The target is a DUF3168 domain-containing protein from Phyllobacteriaceae.

Target sequence: MSALPIVEAILTADAGVTAIAGTRIFYSVAPQGAPRPYIVIIGTVERDEILLAGQAQYPEGLVNVACHADDFPTVEKLGNAVIAALQDAAGIYRGKAATLSREDVDGFDFLPADKVHRRVLGFAVRYR

Starting binder sequence: SAVEEMKEWFRENVPDEAKLYLYLTMLDYYYEEAGGKKSGEEIAEKMARALSKNDPEVYRRWRRSRGQ

Folding the sequences together gives this model.
């Protein structure tokens, strides 16, 4: 799925995100014992968007960005930095022209086994 | 205060301990963030707006308990 490397490229280049999470951005699952804060990028759907004139020109991937931190203020701020980095991003990433938009996914939870706060944010990535 | 009323309501009406911890933590954070510049009603309303997104069922029960 090409959407995940695009999201990773944007987040790792963003000063706001890296100030909080450093380079701790993982696909699908974090390593056991990963230092907090960290981000997990999760692909959910790949689809072609069919336009009235024919086949979609940009495939679309839906991506969840799961922010993790030891306390609520940090996970809120990390999520805000992720939104600022990804919402309305457009450019060439990983050799592909892409535009991103925010989906209606933004939720908090607390994972008691890990004693970690989590914030999950959704984005659509259209690329070619 | 409206904040303490909401906290007590959570303790009585949110049986999942992880959710309860989260909601009390969020409300405490909003209270601290306000720094004395918002009324308890304004802080409780901010929490209610967060709850409407994060846990709509609990939000609806809260509103019913307030006569909404």
């Amino acid at each position: 799925m090409s959407a995940l490397p695009i999201v990773e490229a944007i987040l790792t280049a963003d000063a706001g995100v890296t100030a909080i999470a450093g380079t701790r951005i993982f696909y699908s699952v974090a390593p056991q014992g990963a230092p907090r804060p960290y981000i997990v990028i999760i692909g959910t759907v790949e689809r072609d968007e069919i336009l009235l004139a024919g086949q979609a020109q940009y495939p679309e991937g839906l991506v969840n960005v799961a922010c993790h931190a030891d306390d609520f203020p940090t996970v809120e701020k990390l999520g805000n930095a992720v939104i600022a980095a990804l919402q309305d991003a457009a450019g060439i990433y990983r050799g592909k022209a892409a535009t991103l938009s925010r989906e209606d996914v933004d939720g908090f939870d607390f994972l008691p086994a890990d004693k970690v706060h989590r914030r999950v944010l959704g984005f659509a990535v259209r690329y070619r | 205060s409206a904040v303490e009323e909401m906290k007590e309501w959570f303790r009585e009406n949110v049986p999942d301990e992880a959710k309860l911890y989260l909601y009390l933590t969020m409300l405490d954070y909003y209270y601290e963030e306000a720094g004395g510049k918002k009324s308890g009603e304004e802080i409780a309303e901010k929490m209610a707006r967060a709850l409407s997104k994060n846990d709509p069922e609990v939000y609806r029960r809260w509103r019913r308990s307030r006569g909404q």

All structures are computer models, and every effect on binding is predicted from them rather than measured.

Trial 1 mutates Tyr21 to Thr and Met26 to Trp in the binder's second helix, where the original residues lie against target Phe110 and Phe72, respectively. The pair is predicted to weaken the interaction greatly, so the starting design remains the baseline. No reliable binding mode emerges. Threonine may be too short to cover Phe110, or tryptophan too bulky beside Phe72.

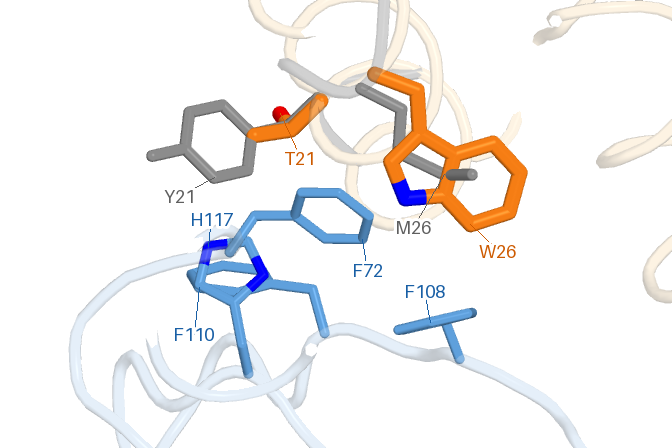
Tyr21 to Thr and Met26 to Trp overlaid on the baseline pose near target Phe72 and Phe110, with old side chains gray, new ones orange and target residues blue. Dashes in these pictures mark polar contacts in a single prediction; some don't hold up in repeat predictions, and the text doesn't count them.

Trial 2 changes Phe10 to Leu in the first helix and Ala50 to Arg in the third, neither of which steadily touches the target. The variant is predicted to bind more strongly and becomes the baseline. Arg50 forms a salt bridge with target Asp106 and rests on Phe108, plausibly outweighing repulsion from nearby Arg119, although Leu10 could contribute indirectly. Binder Tyr30 now reaches target Phe72, while binder Tyr29 loses its hydrogen bond to target Glu76.

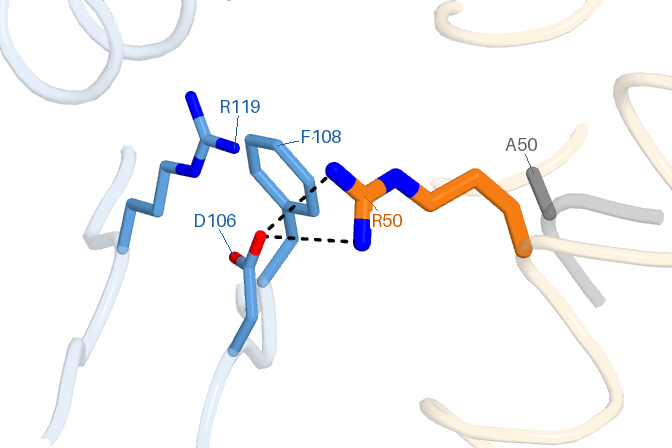
Ala50 to Arg with target Asp106, Phe108 and Arg119.

Trial 3 changes Met26 to Asp and Tyr29 to Ile. Both original residues contact target Phe72, with the methionine also touching Phe108 and the tyrosine Pro73. Predicted binding suffers badly, and the baseline stands. The binder cannot be placed with confidence, perhaps because a carboxylate is costly to bury against aromatic rings and isoleucine covers less surface than tyrosine.

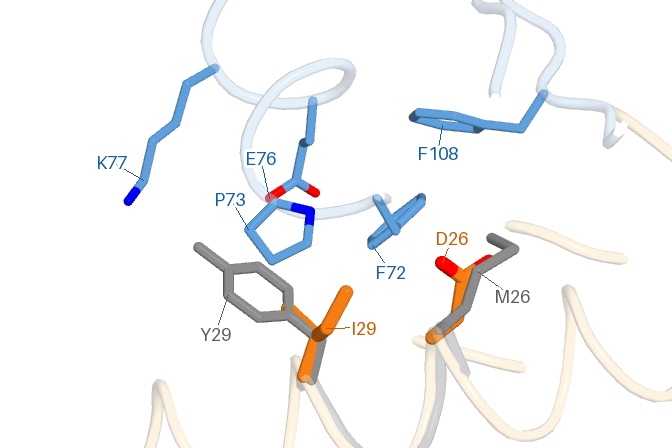
Met26 to Asp and Tyr29 to Ile overlaid on the baseline pose near target Phe72, Pro73 and Phe108.

Trial 4 mutates Tyr21 to His and Leu22 to Thr, which together cover target strand residues Phe108, Asp109 and Phe110. The computed verdict is strongly unfavorable, and the pair is dropped. No dependable pose is found; the smaller, more polar replacements probably remove hydrophobic cover from the strand.

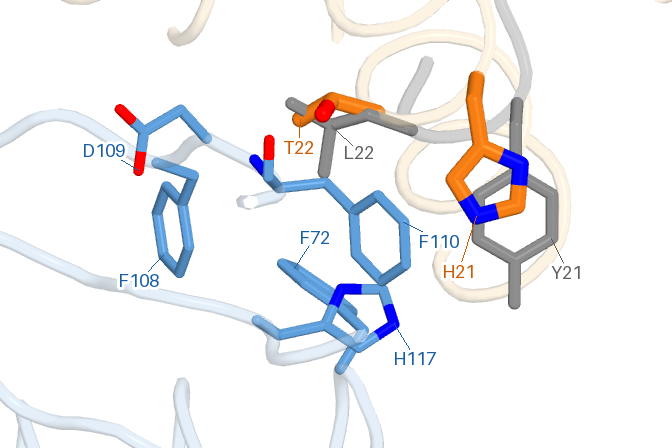
Tyr21 to His and Leu22 to Thr with target Phe108, Asp109 and Phe110.

Trial 5 changes Tyr21 to Glu and Met26 to Gln, replacing the binder's contacts with target Phe110, Phe72 and Phe108. These mutations are expected to weaken the interaction sharply and are not kept. The bound arrangement is uncertain, consistent with polar groups being poor partners for phenylalanines.

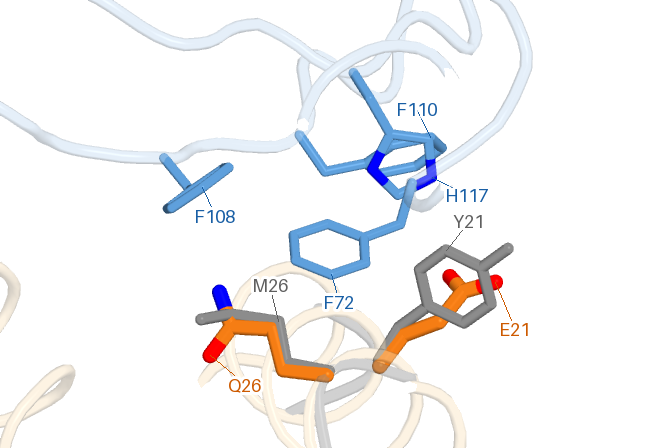
Tyr21 to Glu and Met26 to Gln overlaid on the baseline pose near target Phe72, Phe108 and Phe110.

Trial 6 mutates both Arg50 and Asn54 to Ile in the third helix. The arginine pairs with target Asp106, the asparagine hydrogen-bonds to the backbone of Phe108, and both lean on that residue. The variant engages the target far less strongly in the model and is discarded. Ile50 only grazes target Phe108, and Ile54 meets Gly107. Losing the polar links likely costs more than binder Tyr29 recovers by bonding again to target Glu76.

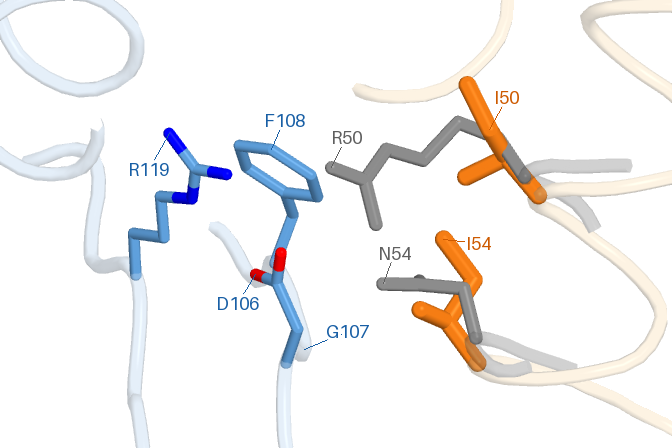
Arg50 to Ile and Asn54 to Ile with target Asp106, Gly107 and Phe108.

Trial 7 changes Tyr30 to Phe and Glu33 to Pro in the second helix. The tyrosine touches target Phe72, and the glutamate sits near the like-charged Glu76. The predicted interaction suffers greatly, leaving the baseline unchanged. Phe30 keeps its contact and Pro33 makes no steady one, but the binder shifts and its Asn54 no longer rests against target Phe108. Proline may distort the helix enough to outweigh any relief of repulsion.

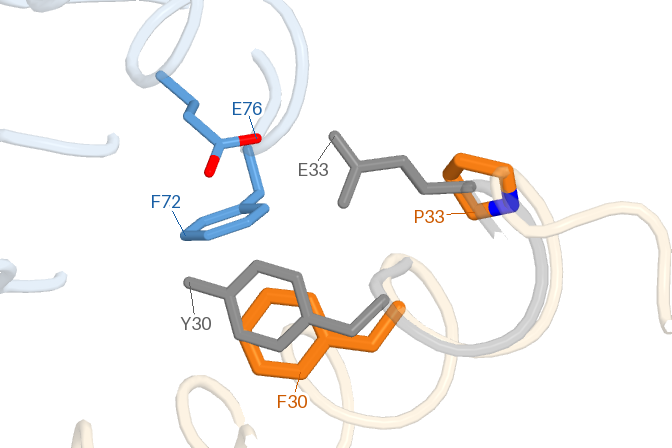
Tyr30 to Phe and Glu33 to Pro with target Phe72 and Glu76.

Trial 8 mutates Leu22 to Arg and Lys53 to Asn. The leucine lies on target Phe108 and Asp109, and the third-helix lysine forms a salt bridge with Asp104 in a target loop. The prediction is strongly unfavorable, and neither mutation is retained. Modelling yields no trustworthy pose, possibly because one change crowds a hydrophobic contact with a charge while the other removes an ion pair.

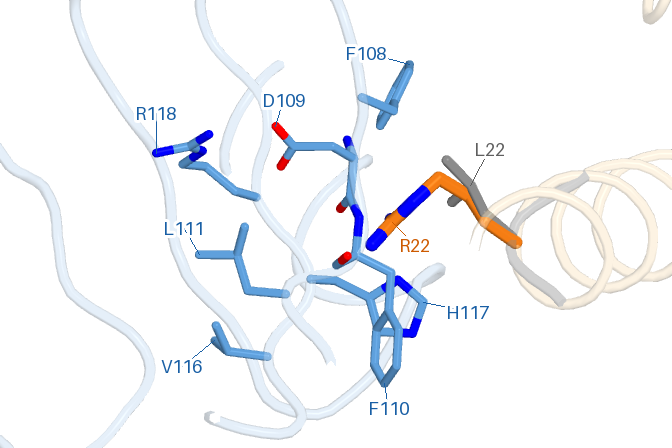
Leu22 to Arg overlaid on the baseline pose near target Phe108, Asp109 and Phe110.

Trial 9 changes Gly40 to Pro and Met47 to Phe, third-helix positions with no stable target contact. The pair is predicted to strengthen the interaction and joins the baseline. Neither new residue engages the target, though binder Lys53 now packs against target Asp106. The contacts explain little here; a stiffer helix start or better internal packing may be responsible.

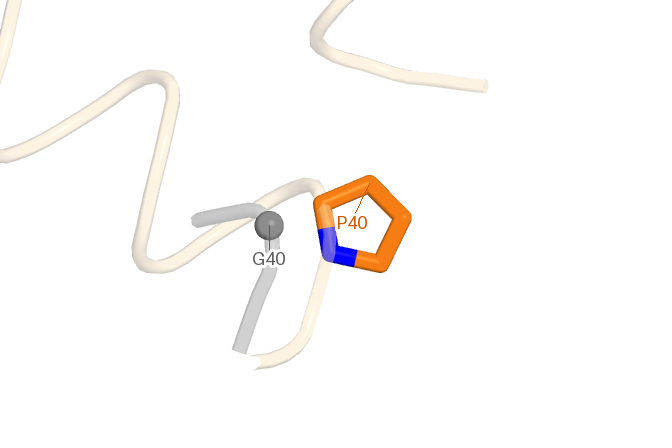
Gly40 to Pro, with no target residue close enough to be drawn.

Trial 10 mutates Ala18 to Asp and Tyr31 to Ala in the second helix. The alanine touches Pro112 in a target loop, whereas the tyrosine has no steady target partner. Modelled binding is much weaker, so the baseline stays. Asp18 still meets target Pro112 and Ala31 stays off the interface, leaving the cause unclear. A charge beside the proline or lost support within the binder could contribute.

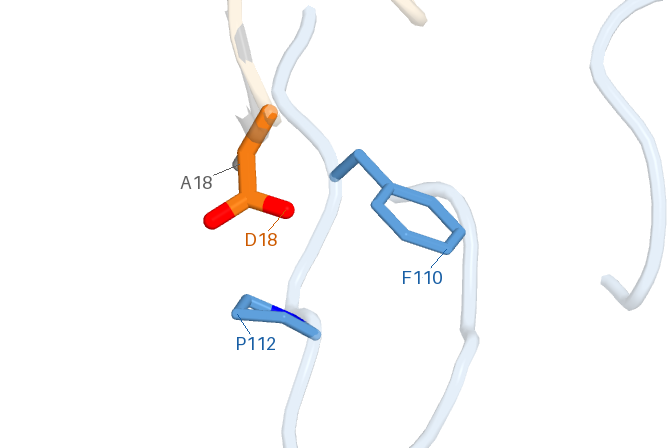
Ala18 to Asp with target Phe110 and Pro112.

Trial 11 changes Leu22 to Met and Met26 to Gln, at the binder's contacts with target Phe108, Asp109 and Phe72. The computed interaction suffers heavily, and the variant is set aside. No convincing complex forms. Glutamine again puts an amide beside target Phe72, and flexible methionine may fit the strand less snugly than leucine.

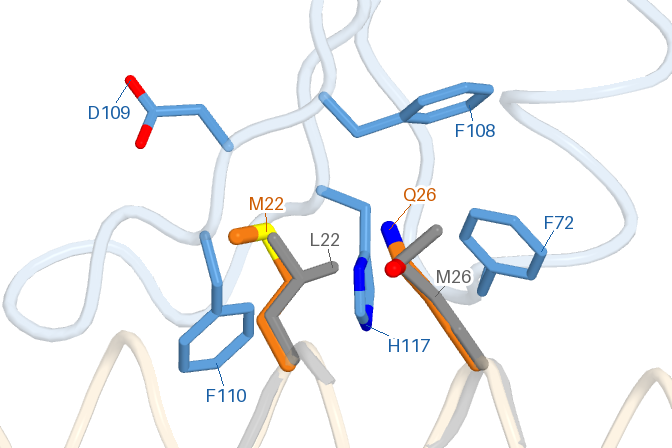
Leu22 to Met and Met26 to Gln overlaid on the baseline pose near target Phe72, Phe108 and Asp109.

Trial 12 mutates Tyr29 to Trp and Tyr30 to Arg. The first tyrosine lies on target helix residues Phe72 and Pro73, while the second only brushes Phe72 and Glu76. The predicted effect is favorable, and both mutations enter the baseline. Trp29 keeps the packing and hydrogen-bonds to target Glu76, with which Arg30 forms a salt bridge. Both seem well matched to an acid bordering a nonpolar patch, though their contributions cannot be separated.

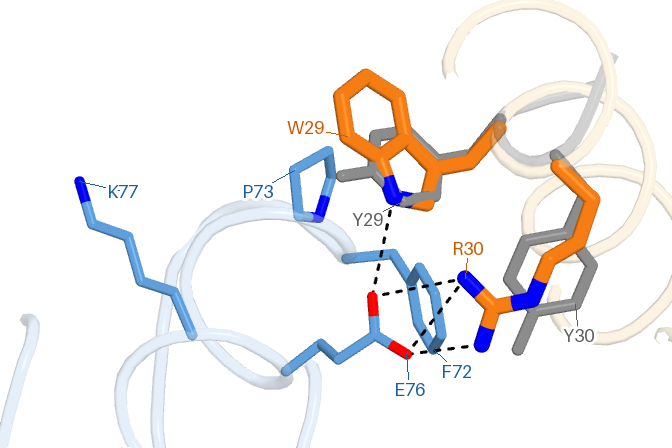
Tyr29 to Trp and Tyr30 to Arg with target Phe72, Pro73 and Glu76.

Trial 13 changes Asp28 to Glu and Arg30 back to Tyr. The aspartate has no lasting target contact, while the arginine pairs with target Glu76. The mutations are predicted to weaken the interaction greatly and are rejected. The binder shifts, Glu28 gains no partner, and Tyr30 merely skims target Phe72 and Glu76. The missing salt bridge is the likeliest cause, although Glu28 may play a part.

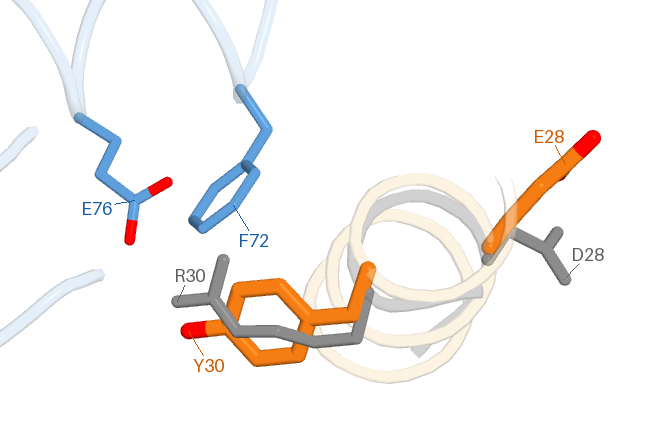
Asp28 to Glu and Arg30 to Tyr with target Phe72 and Glu76.

Trial 14 mutates both Arg50 and Asn54 to His. The arginine bonds to the side chain and backbone of target Asp106, and the asparagine to the backbone of Phe108. The variant is expected to bind far less strongly, and the baseline holds. His50 hardly reaches target Phe108, and His54 bonds to the Asp106 backbone instead. Shorter and mostly neutral, histidine is probably a poor substitute for arginine.

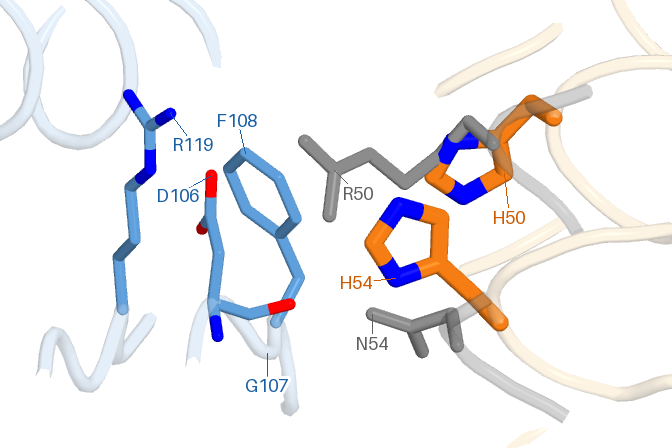
Arg50 to His and Asn54 to His with target Asp106 and Phe108.

Trial 15 changes Ala18 to Val and Lys53 to Arg. The alanine touches target Pro112, and the lysine pairs with Asp104 while resting on Asp106. Predicted binding suffers severely, so neither change is adopted. No well-defined pose is available to explain this. The charge is preserved, but either larger side chain might fit poorly.

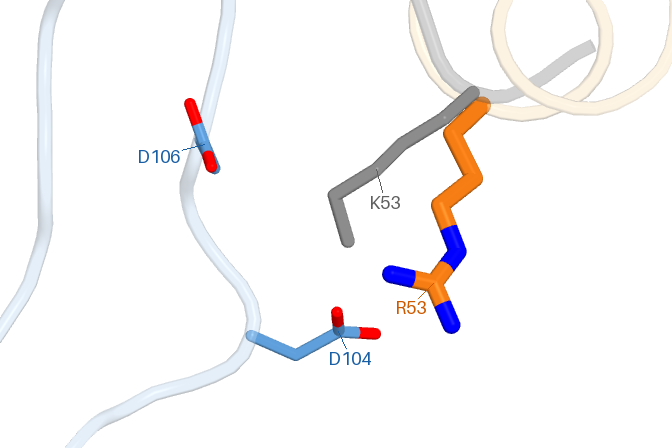
Lys53 to Arg overlaid on the baseline pose near target Asp104 and Asp106.

Trial 16 mutates Leu22 to Met and Arg50 to Tyr. Both original residues contact target Phe108, and the arginine also holds Asp106. The computed effect is strongly unfavorable, and the baseline is retained. The binder's placement is again uncertain. Tyrosine cannot supply the salt bridge, and methionine may loosen the packing on the strand.

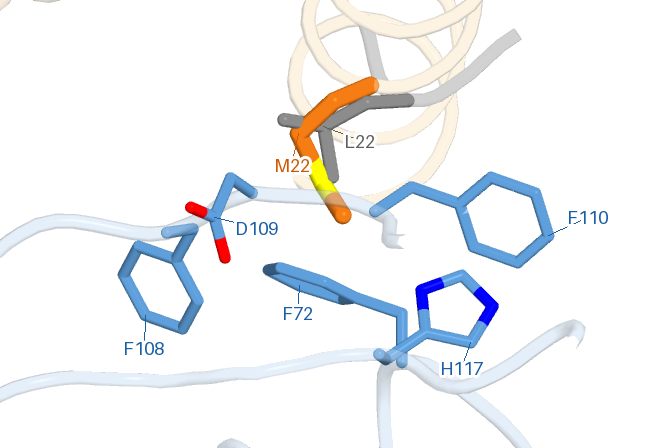
Leu22 to Met with target Phe108, Asp109 and Phe110.

The best design is the trial 12 variant, which carries Phe10 to Leu, Tyr29 to Trp, Tyr30 to Arg, Gly40 to Pro, Met47 to Phe and Ala50 to Arg. Its interface is modelled with confidence, and its predicted binding is far better than that of the starting design.

Final binder sequence: SAVEEMKEWLRENVPDEAKLYLYLTMLDWRYEEAGGKKSPEEIAEKFARRLSKNDPEVYRRWRRSRGQ

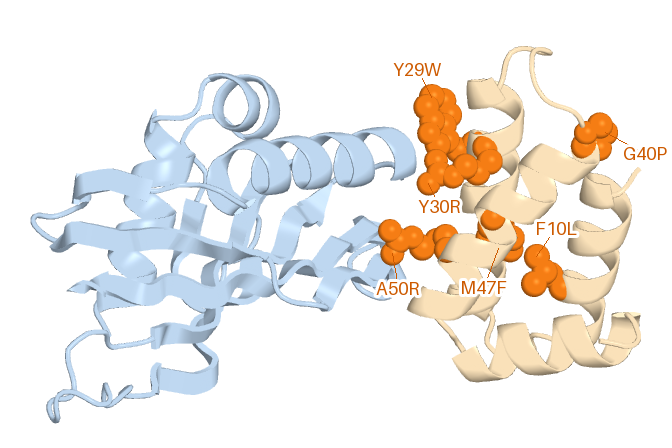
The final complex, with the target pale blue, the binder pale orange and side chains that differ from the start as orange spheres.

The predictions favor a binder that covers the target's nonpolar surface and pairs with the acids around it. On the second helix, this means a small Ala18 against target Pro112, aromatic Tyr21 on Phe110, Leu22 on Phe108 and Asp109, Met26 on Phe72, and a large aromatic such as Trp29 across Phe72 and Pro73. Positive side chains are favored opposite the acids: binder Arg30 at target Glu76, Arg50 at Asp106 and Lys53 at Asp104. Binder Asn54 adds a hydrogen bond to the backbone of target Phe108.

The predictions disfavor polar or charged replacements at binder positions 21, 22 and 26, loss of the salt bridges, and proline at position 33. Even conservative swaps at positions 18, 22 and 53 appear in variants with much weaker predicted binding. Because every trial changes two residues, these preferences for individual positions remain inferences.